Researcher: The target is a bacterial glyoxalase/bleomycin resistance protein: MENKWDGLITFFGTKDLEVTHKFYNKLLGLPLYKDQGECRIYSVPGGGKIGFCTHLSVVIGDKSPIITLLAKDVDNIYARIVESGFSIPKLPEENKKFNIYHFFVNDPNGYTVEIQKFLD

The starting nanobody, numbered sequentially along its chain, is: EVKLVESGGGLVQPGGSLRLSCAASGFIPGILLMAWYRQTPGKQRDLVADIFGGTEPDYGDSVKGRFTISRDNTKNTVYLQMNSLKPEDTAVYYCTAVYFPTRTYTGVDRSWGQGTQVTVSS

This is the structural model for those sequences.
Amino acid sequence: MENKWDGLITFFGTKDLEVTHKFYNKLLGLPLYKDQGECRIYSVPGGGKIGFCTHLSVVIGDKSPIITLLAKDVDNIYARIVESGFSIPKLPEENKKFNIYHFFVNDPNGYTVEIQKFLD
Amino acid sequence: EVKLVESGGGLVQPGGSLRLSCAASGFIPGILLMAWYRQTPGKQRDLVADIFGGTEPDYGDSVKGRFTISRDNTKNTVYLQMNSLKPEDTAVYYCTAVYFPTRTYTGVDRSWGQGTQVTVSS
């Protein structure tokens, strides 16, 4: 199978591009890939991109969508997010069934964000 | 709902200094961003400075090096220290805050203060 794809972007709706930018770029360190006015797109190191647009609705189901960002130092990211005024109901914890160390936080739009590393 | 009250505006000579304060009150599970904007008649509000959580503040280009934003989380208050004021800094200065309105953290709201006049003239 030939590789015909040059990348992946997943788009989400937002009501506030500036606070979304503060969360993903300034706090979490994701590089800004493109600013299209109504949309901003961020690169996730290791692959893929996530974008946020004001012309899209914020749609959140029971536990979907989940934005999972993989990181080496989960505890450091946890501390920075808490210091920024976010409430994180559970400390980072190991899940031995999936061999991961992770926690969850809601972003400024209400999306579930998972910060995770694989332990294997 | 978060209510914002600005203070510290006034008349000052070019080269002078002023310190603006903005106090947030009401039910505040968490304030993520506090900022100052300014507006002259007939124009849109322009960002002066903002502070988001524990990250470094951002400044509008025309105020870098002259203005300093700071935040006292124990008082839910943001300050704008304005030094080396110029006539071009004359405007109504507005405080804004972005915060979670409920403990469910399902999304943020934004509130604005009423504004405080700063006039820089000889």

Modeller: All structures and binding effects discussed here are computed rather than measured.

Researcher: Does the V108G variant, in the binder's CDR3, improve binding?

Modeller: No, it is a predicted regression. Glycine keeps the backbone hydrogen bond to target P108 but loses valine's packing against that proline, which probably helps seat the loop. Binder Y105 also loses its hydrogen bond to target N106. Valine stays.

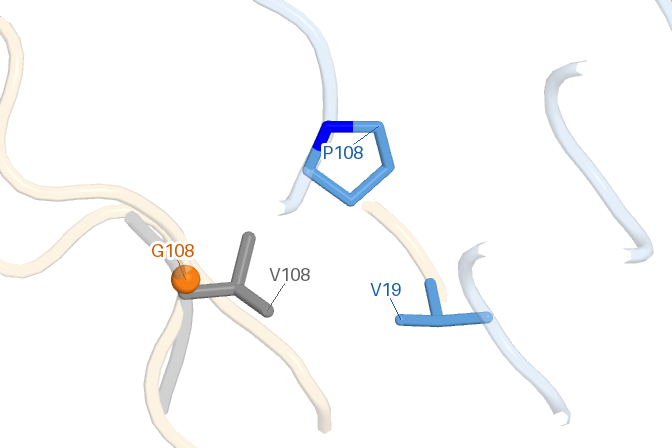
V108G is shown by target V19 and P108, with the old side chain gray, the new orange and target residues blue. Here and below, any dashes link polar atoms that lie close in one sampled model; the discussion ignores those that don't recur across predictions.

Researcher: Gain, loss or no change from G54N in CDR2?

Modeller: A predicted gain. Glycine only grazes target E83 and S84. Asparagine rests against both, hydrogen-bonds to the E83 backbone and pairs its own backbone with that of S84, apparently securing CDR2 at this helix end. G54N enters the parent sequence.

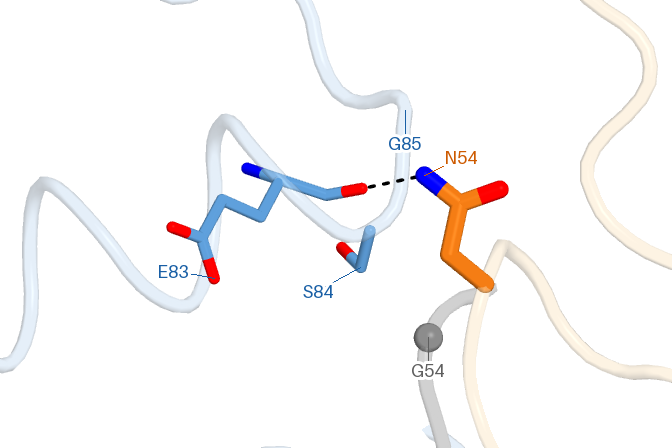
G54N is shown with target E83, S84 and G85.

Researcher: What consequence does E56P, also in CDR2, have for binding?

Modeller: Essentially none is predicted. Both residues make a backbone hydrogen bond to target K26, so the glutamate side chain seems dispensable. The parent sequence is unchanged.

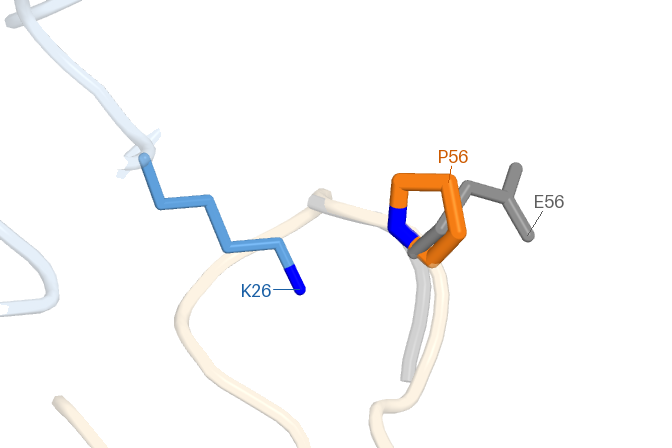
E56P is shown beside target K26.

Researcher: Is F100W in CDR3 an improvement?

Modeller: Yes, a predicted improvement, and it is carried forward. Phenylalanine lies against target F86, whereas tryptophan lies against target P108. A broad aromatic face suits a proline ring, which may explain the gain. Binder D58 also adds packing with target K26.

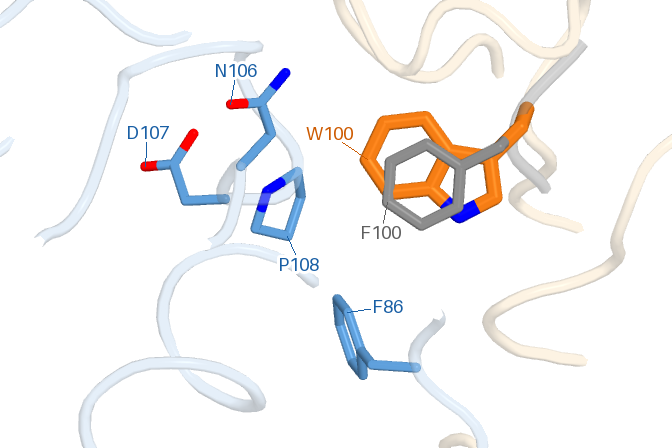
F100W is shown with target F86, N106, D107 and P108.

Researcher: Gain, loss or no change from E56P on this new parent sequence?

Modeller: No appreciable change in modelled binding. The backbone bond to target K26 persists, although binder D58 no longer packs against that lysine. The mutation is not adopted here.

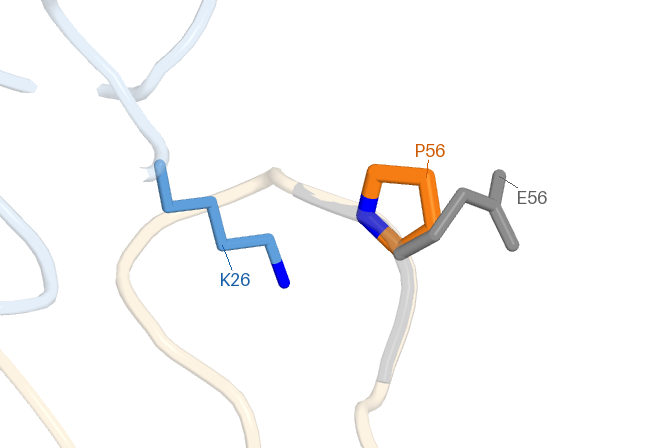
E56P is shown with target K26.

Researcher: What does D50K+E56D+Y105R, spanning CDR2 and CDR3, do to binding?

Modeller: Predicted binding becomes far weaker, and the nanobody docks differently. Binder D50's salt bridge with target K22 gives way to one between K50 and target E83. Position 56 leaves target K26 for N76 and R80. R105 loses tyrosine's contacts with target S87 and N106 and merely brushes K90 and L91. Repulsion between the new lysine and target K22 is a plausible cause, but no mutation is isolated. None is kept.

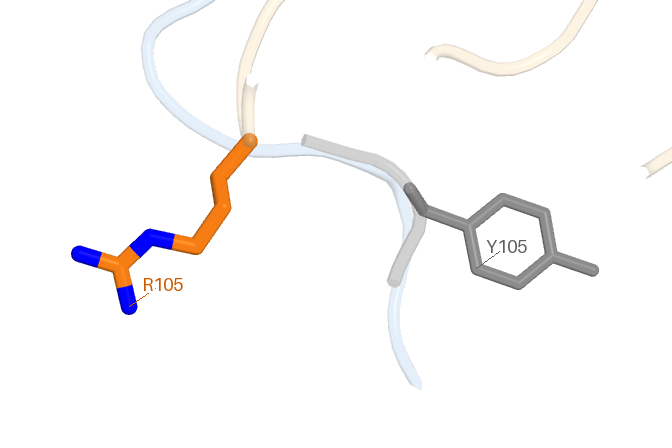
Y105R is shown with the old binder laid onto the new pose and no target residue close enough to draw.

Researcher: Does G53L+E56P+Y105G, in the same two loops, improve binding?

Modeller: Yes, the prediction improves, and all three join the parent sequence. G53 scarcely reaches target S84, while leucine settles against target G85 and F86. P56 keeps the backbone bond to target K26, and G105 gives up tyrosine's contacts. Binder F52 also loses target V19 and F23, and binder N54 its bond to target E83. The new hydrophobic packing may outweigh those losses, though the credit belongs to the combination.

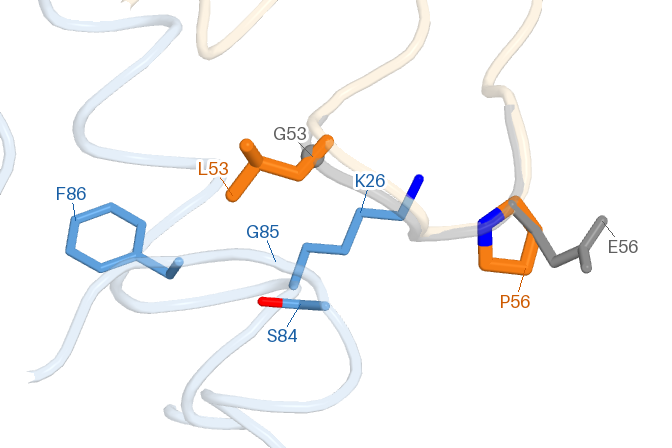
G53L and E56P are shown with target K26, S84, G85 and F86.

Researcher: Gain, loss or no change from L53G+N54G+T102S?

Modeller: A large predicted loss, so the parent sequence stands. The two CDR2 glycines give up packing along target S84, G85 and F86 and the hydrogen bonds to S84. Binder T55 and P56 also lose their bonds to target K26. CDR3 position 102 has no stable contact either way, so a stripped, more flexible CDR2 is the likelier cause.

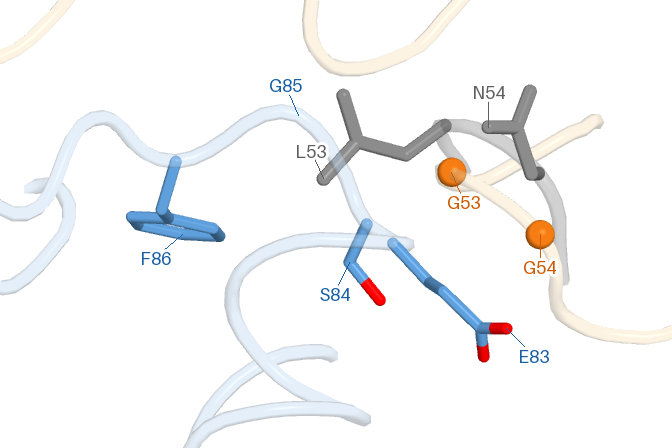
L53G and N54G are shown with target E83, S84, G85 and F86.

Researcher: How does D50Q in CDR2 affect binding?

Modeller: Computed binding becomes far weaker. Aspartate forms a salt bridge with target K22, whereas neutral glutamine hardly touches K22 or E18. Binder L33 loses its packing on K22 too, and binder T55 and P56 their bonds to target K26. The charge pair appears to anchor this region, and D50 stays.

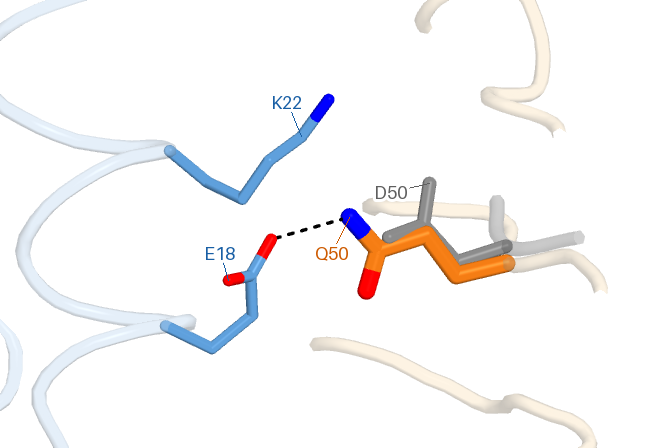
D50Q is shown with target E18 and K22.

Researcher: Does V108Y in CDR3 represent an improvement?

Modeller: No, a large predicted regression. Tyrosine hydrogen-bonds to target T14, N109 and the D16 backbone, and packs more widely, but valine's backbone bond to target P108 disappears. The bulky ring may displace the loop at a cost the added contacts cannot repay. Valine is retained.

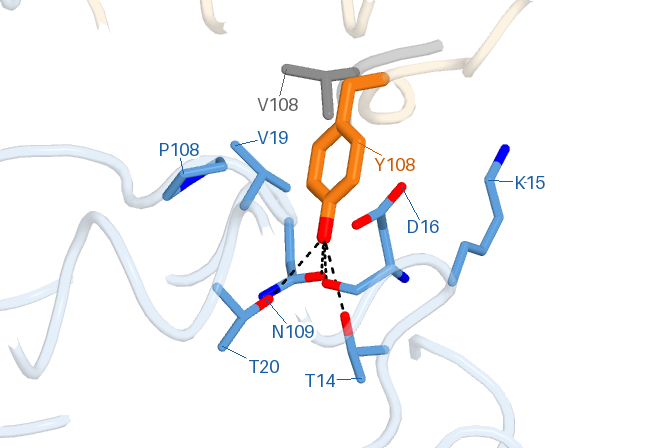
V108Y is shown with target residues including T14, D16, V19, P108 and N109.

Researcher: Gain, loss or no change from R110H in CDR3?

Modeller: A predicted loss. Arginine's salt bridge with target D16 becomes a hydrogen bond and packing. Histidine, shorter and mostly uncharged, is probably a poorer partner for the carboxylate, so R110 remains.

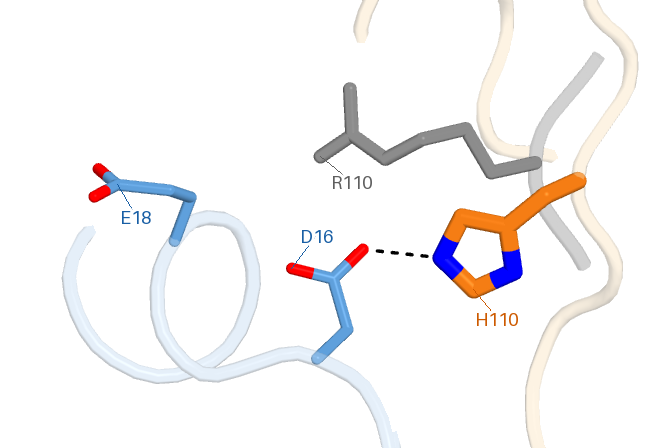
R110H is shown with target D16 and E18.

Researcher: What consequence does L32M in CDR1 have?

Modeller: Predicted binding is about the same. Methionine keeps leucine's contacts with target F86 and P108 and adds V19, while binder L33 loses target K22. Either medium-sized hydrophobic side chain seems to fit, and the parent sequence keeps leucine.

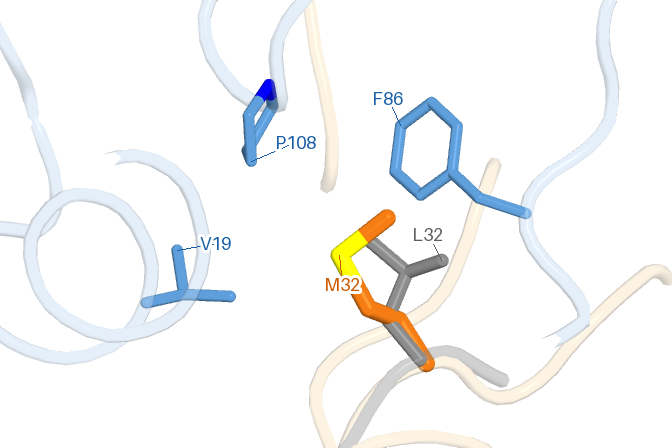
L32M is shown with target V19, F86 and P108.

Researcher: Does N54K in CDR2 improve binding?

Modeller: No, modelled binding is neither better nor worse. Lysine lacks asparagine's side-chain hydrogen bond to target S84 but preserves the backbone pairing and packing there, which suggests those matter more. N54 stays.

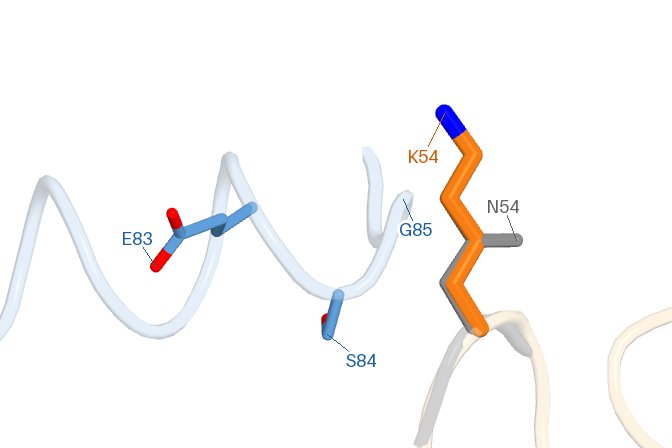
N54K is shown beside target E83, S84 and G85.

Researcher: Gain, loss or no change from N54M?

Modeller: No real change is predicted, and it is not adopted. Methionine holds the same backbone bond and packing with target S84. Polar, charged and hydrophobic residues all serve here, so asparagine's advantage over glycine may come from simply having a side chain that packs and steadies the backbone.

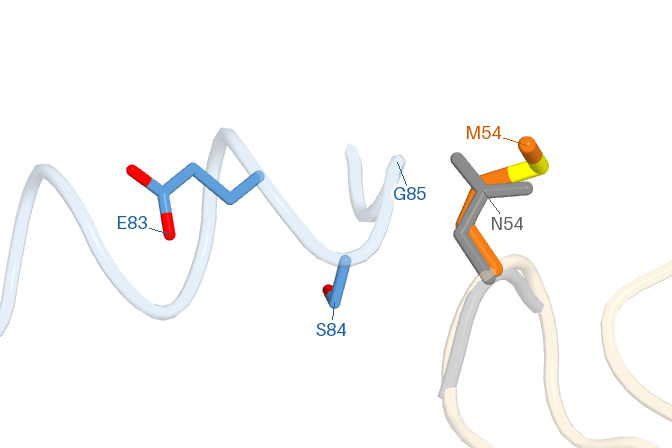
N54M is shown near target E83, S84 and G85.

Researcher: What does V98L in CDR3 do to binding?

Modeller: Predicted binding becomes weaker, so valine stays. Both side chains sit against target V19, and the variant even gains contacts elsewhere, such as binder W100 with target F86. The contacts do not explain this result.

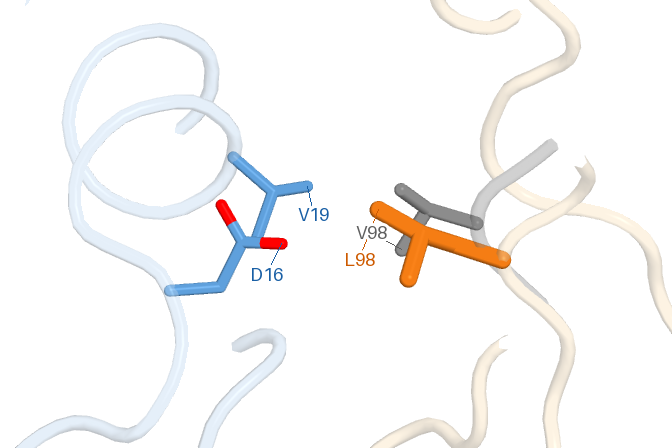
V98L is shown with target D16 and V19.

Researcher: Is L32W in CDR1 an improvement?

Modeller: No, a predicted regression, and it is dropped. Tryptophan adds target V19, F23 and D107 to leucine's contacts, but binder W100 loses target P108 and binder L53 loses target G85. The large ring probably crowds its neighbours.

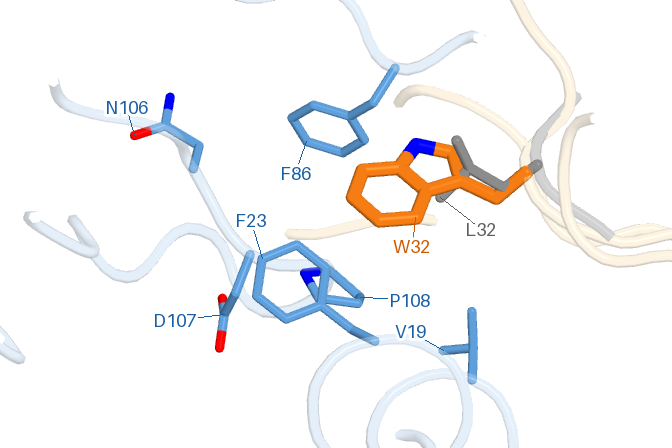
L32W is shown with target V19, F23, F86, N106, D107 and P108.

Researcher: Which design is best overall?

Modeller: G53L+G54N+E56P+F100W+Y105G, predicted to bind far better than the start, with a confidently modelled interface: EVKLVESGGGLVQPGGSLRLSCAASGFIPGILLMAWYRQTPGKQRDLVADIFLNTPPDYGDSVKGRFTISRDNTKNTVYLQMNSLKPEDTAVYYCTAVYWPTRTGTGVDRSWGQGTQVTVSS

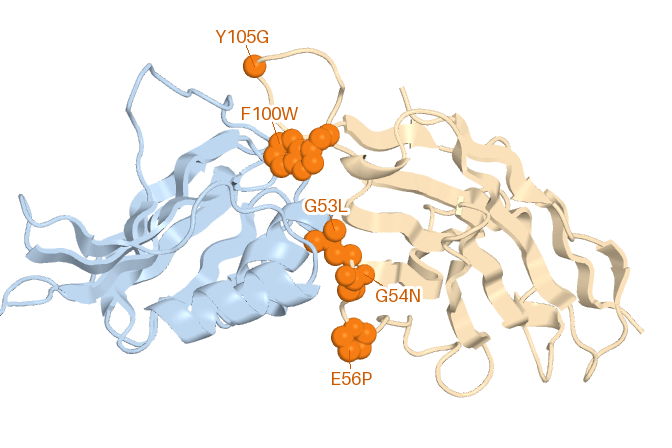
The final complex is shown with the target pale blue, the binder pale orange and side chains that differ from the start as orange spheres.

Researcher: What does this target want from a binder?

Modeller: The predictions favor complementary charges around a closely fitted hydrophobic patch. Binder D50 pairs with target K22 and binder R110 with target D16, and replacing either costs predicted binding. Binder D58 bridges target K22 and K26, and binder F52 lies against target K22 and L27, though neither is varied.

For packing, they favor leucine or methionine at binder position 32, valine at 98 against target V19, and tryptophan at 100 and valine at 108 against target P108. Binder position 54 does best with a side chain and a backbone bond to target S84. Leucine at binder 53, against target G85 and F86, is supported only in combination, while 56 accepts glutamate or proline.

They argue against removing the binder's negative charge at 50, placing glycine at 108 or at both 53 and 54, and adding bulk through L32W, V98L or V108Y. Each of those enlargements adds contacts yet lowers predicted binding, so fit appears to matter more than the amount of contact.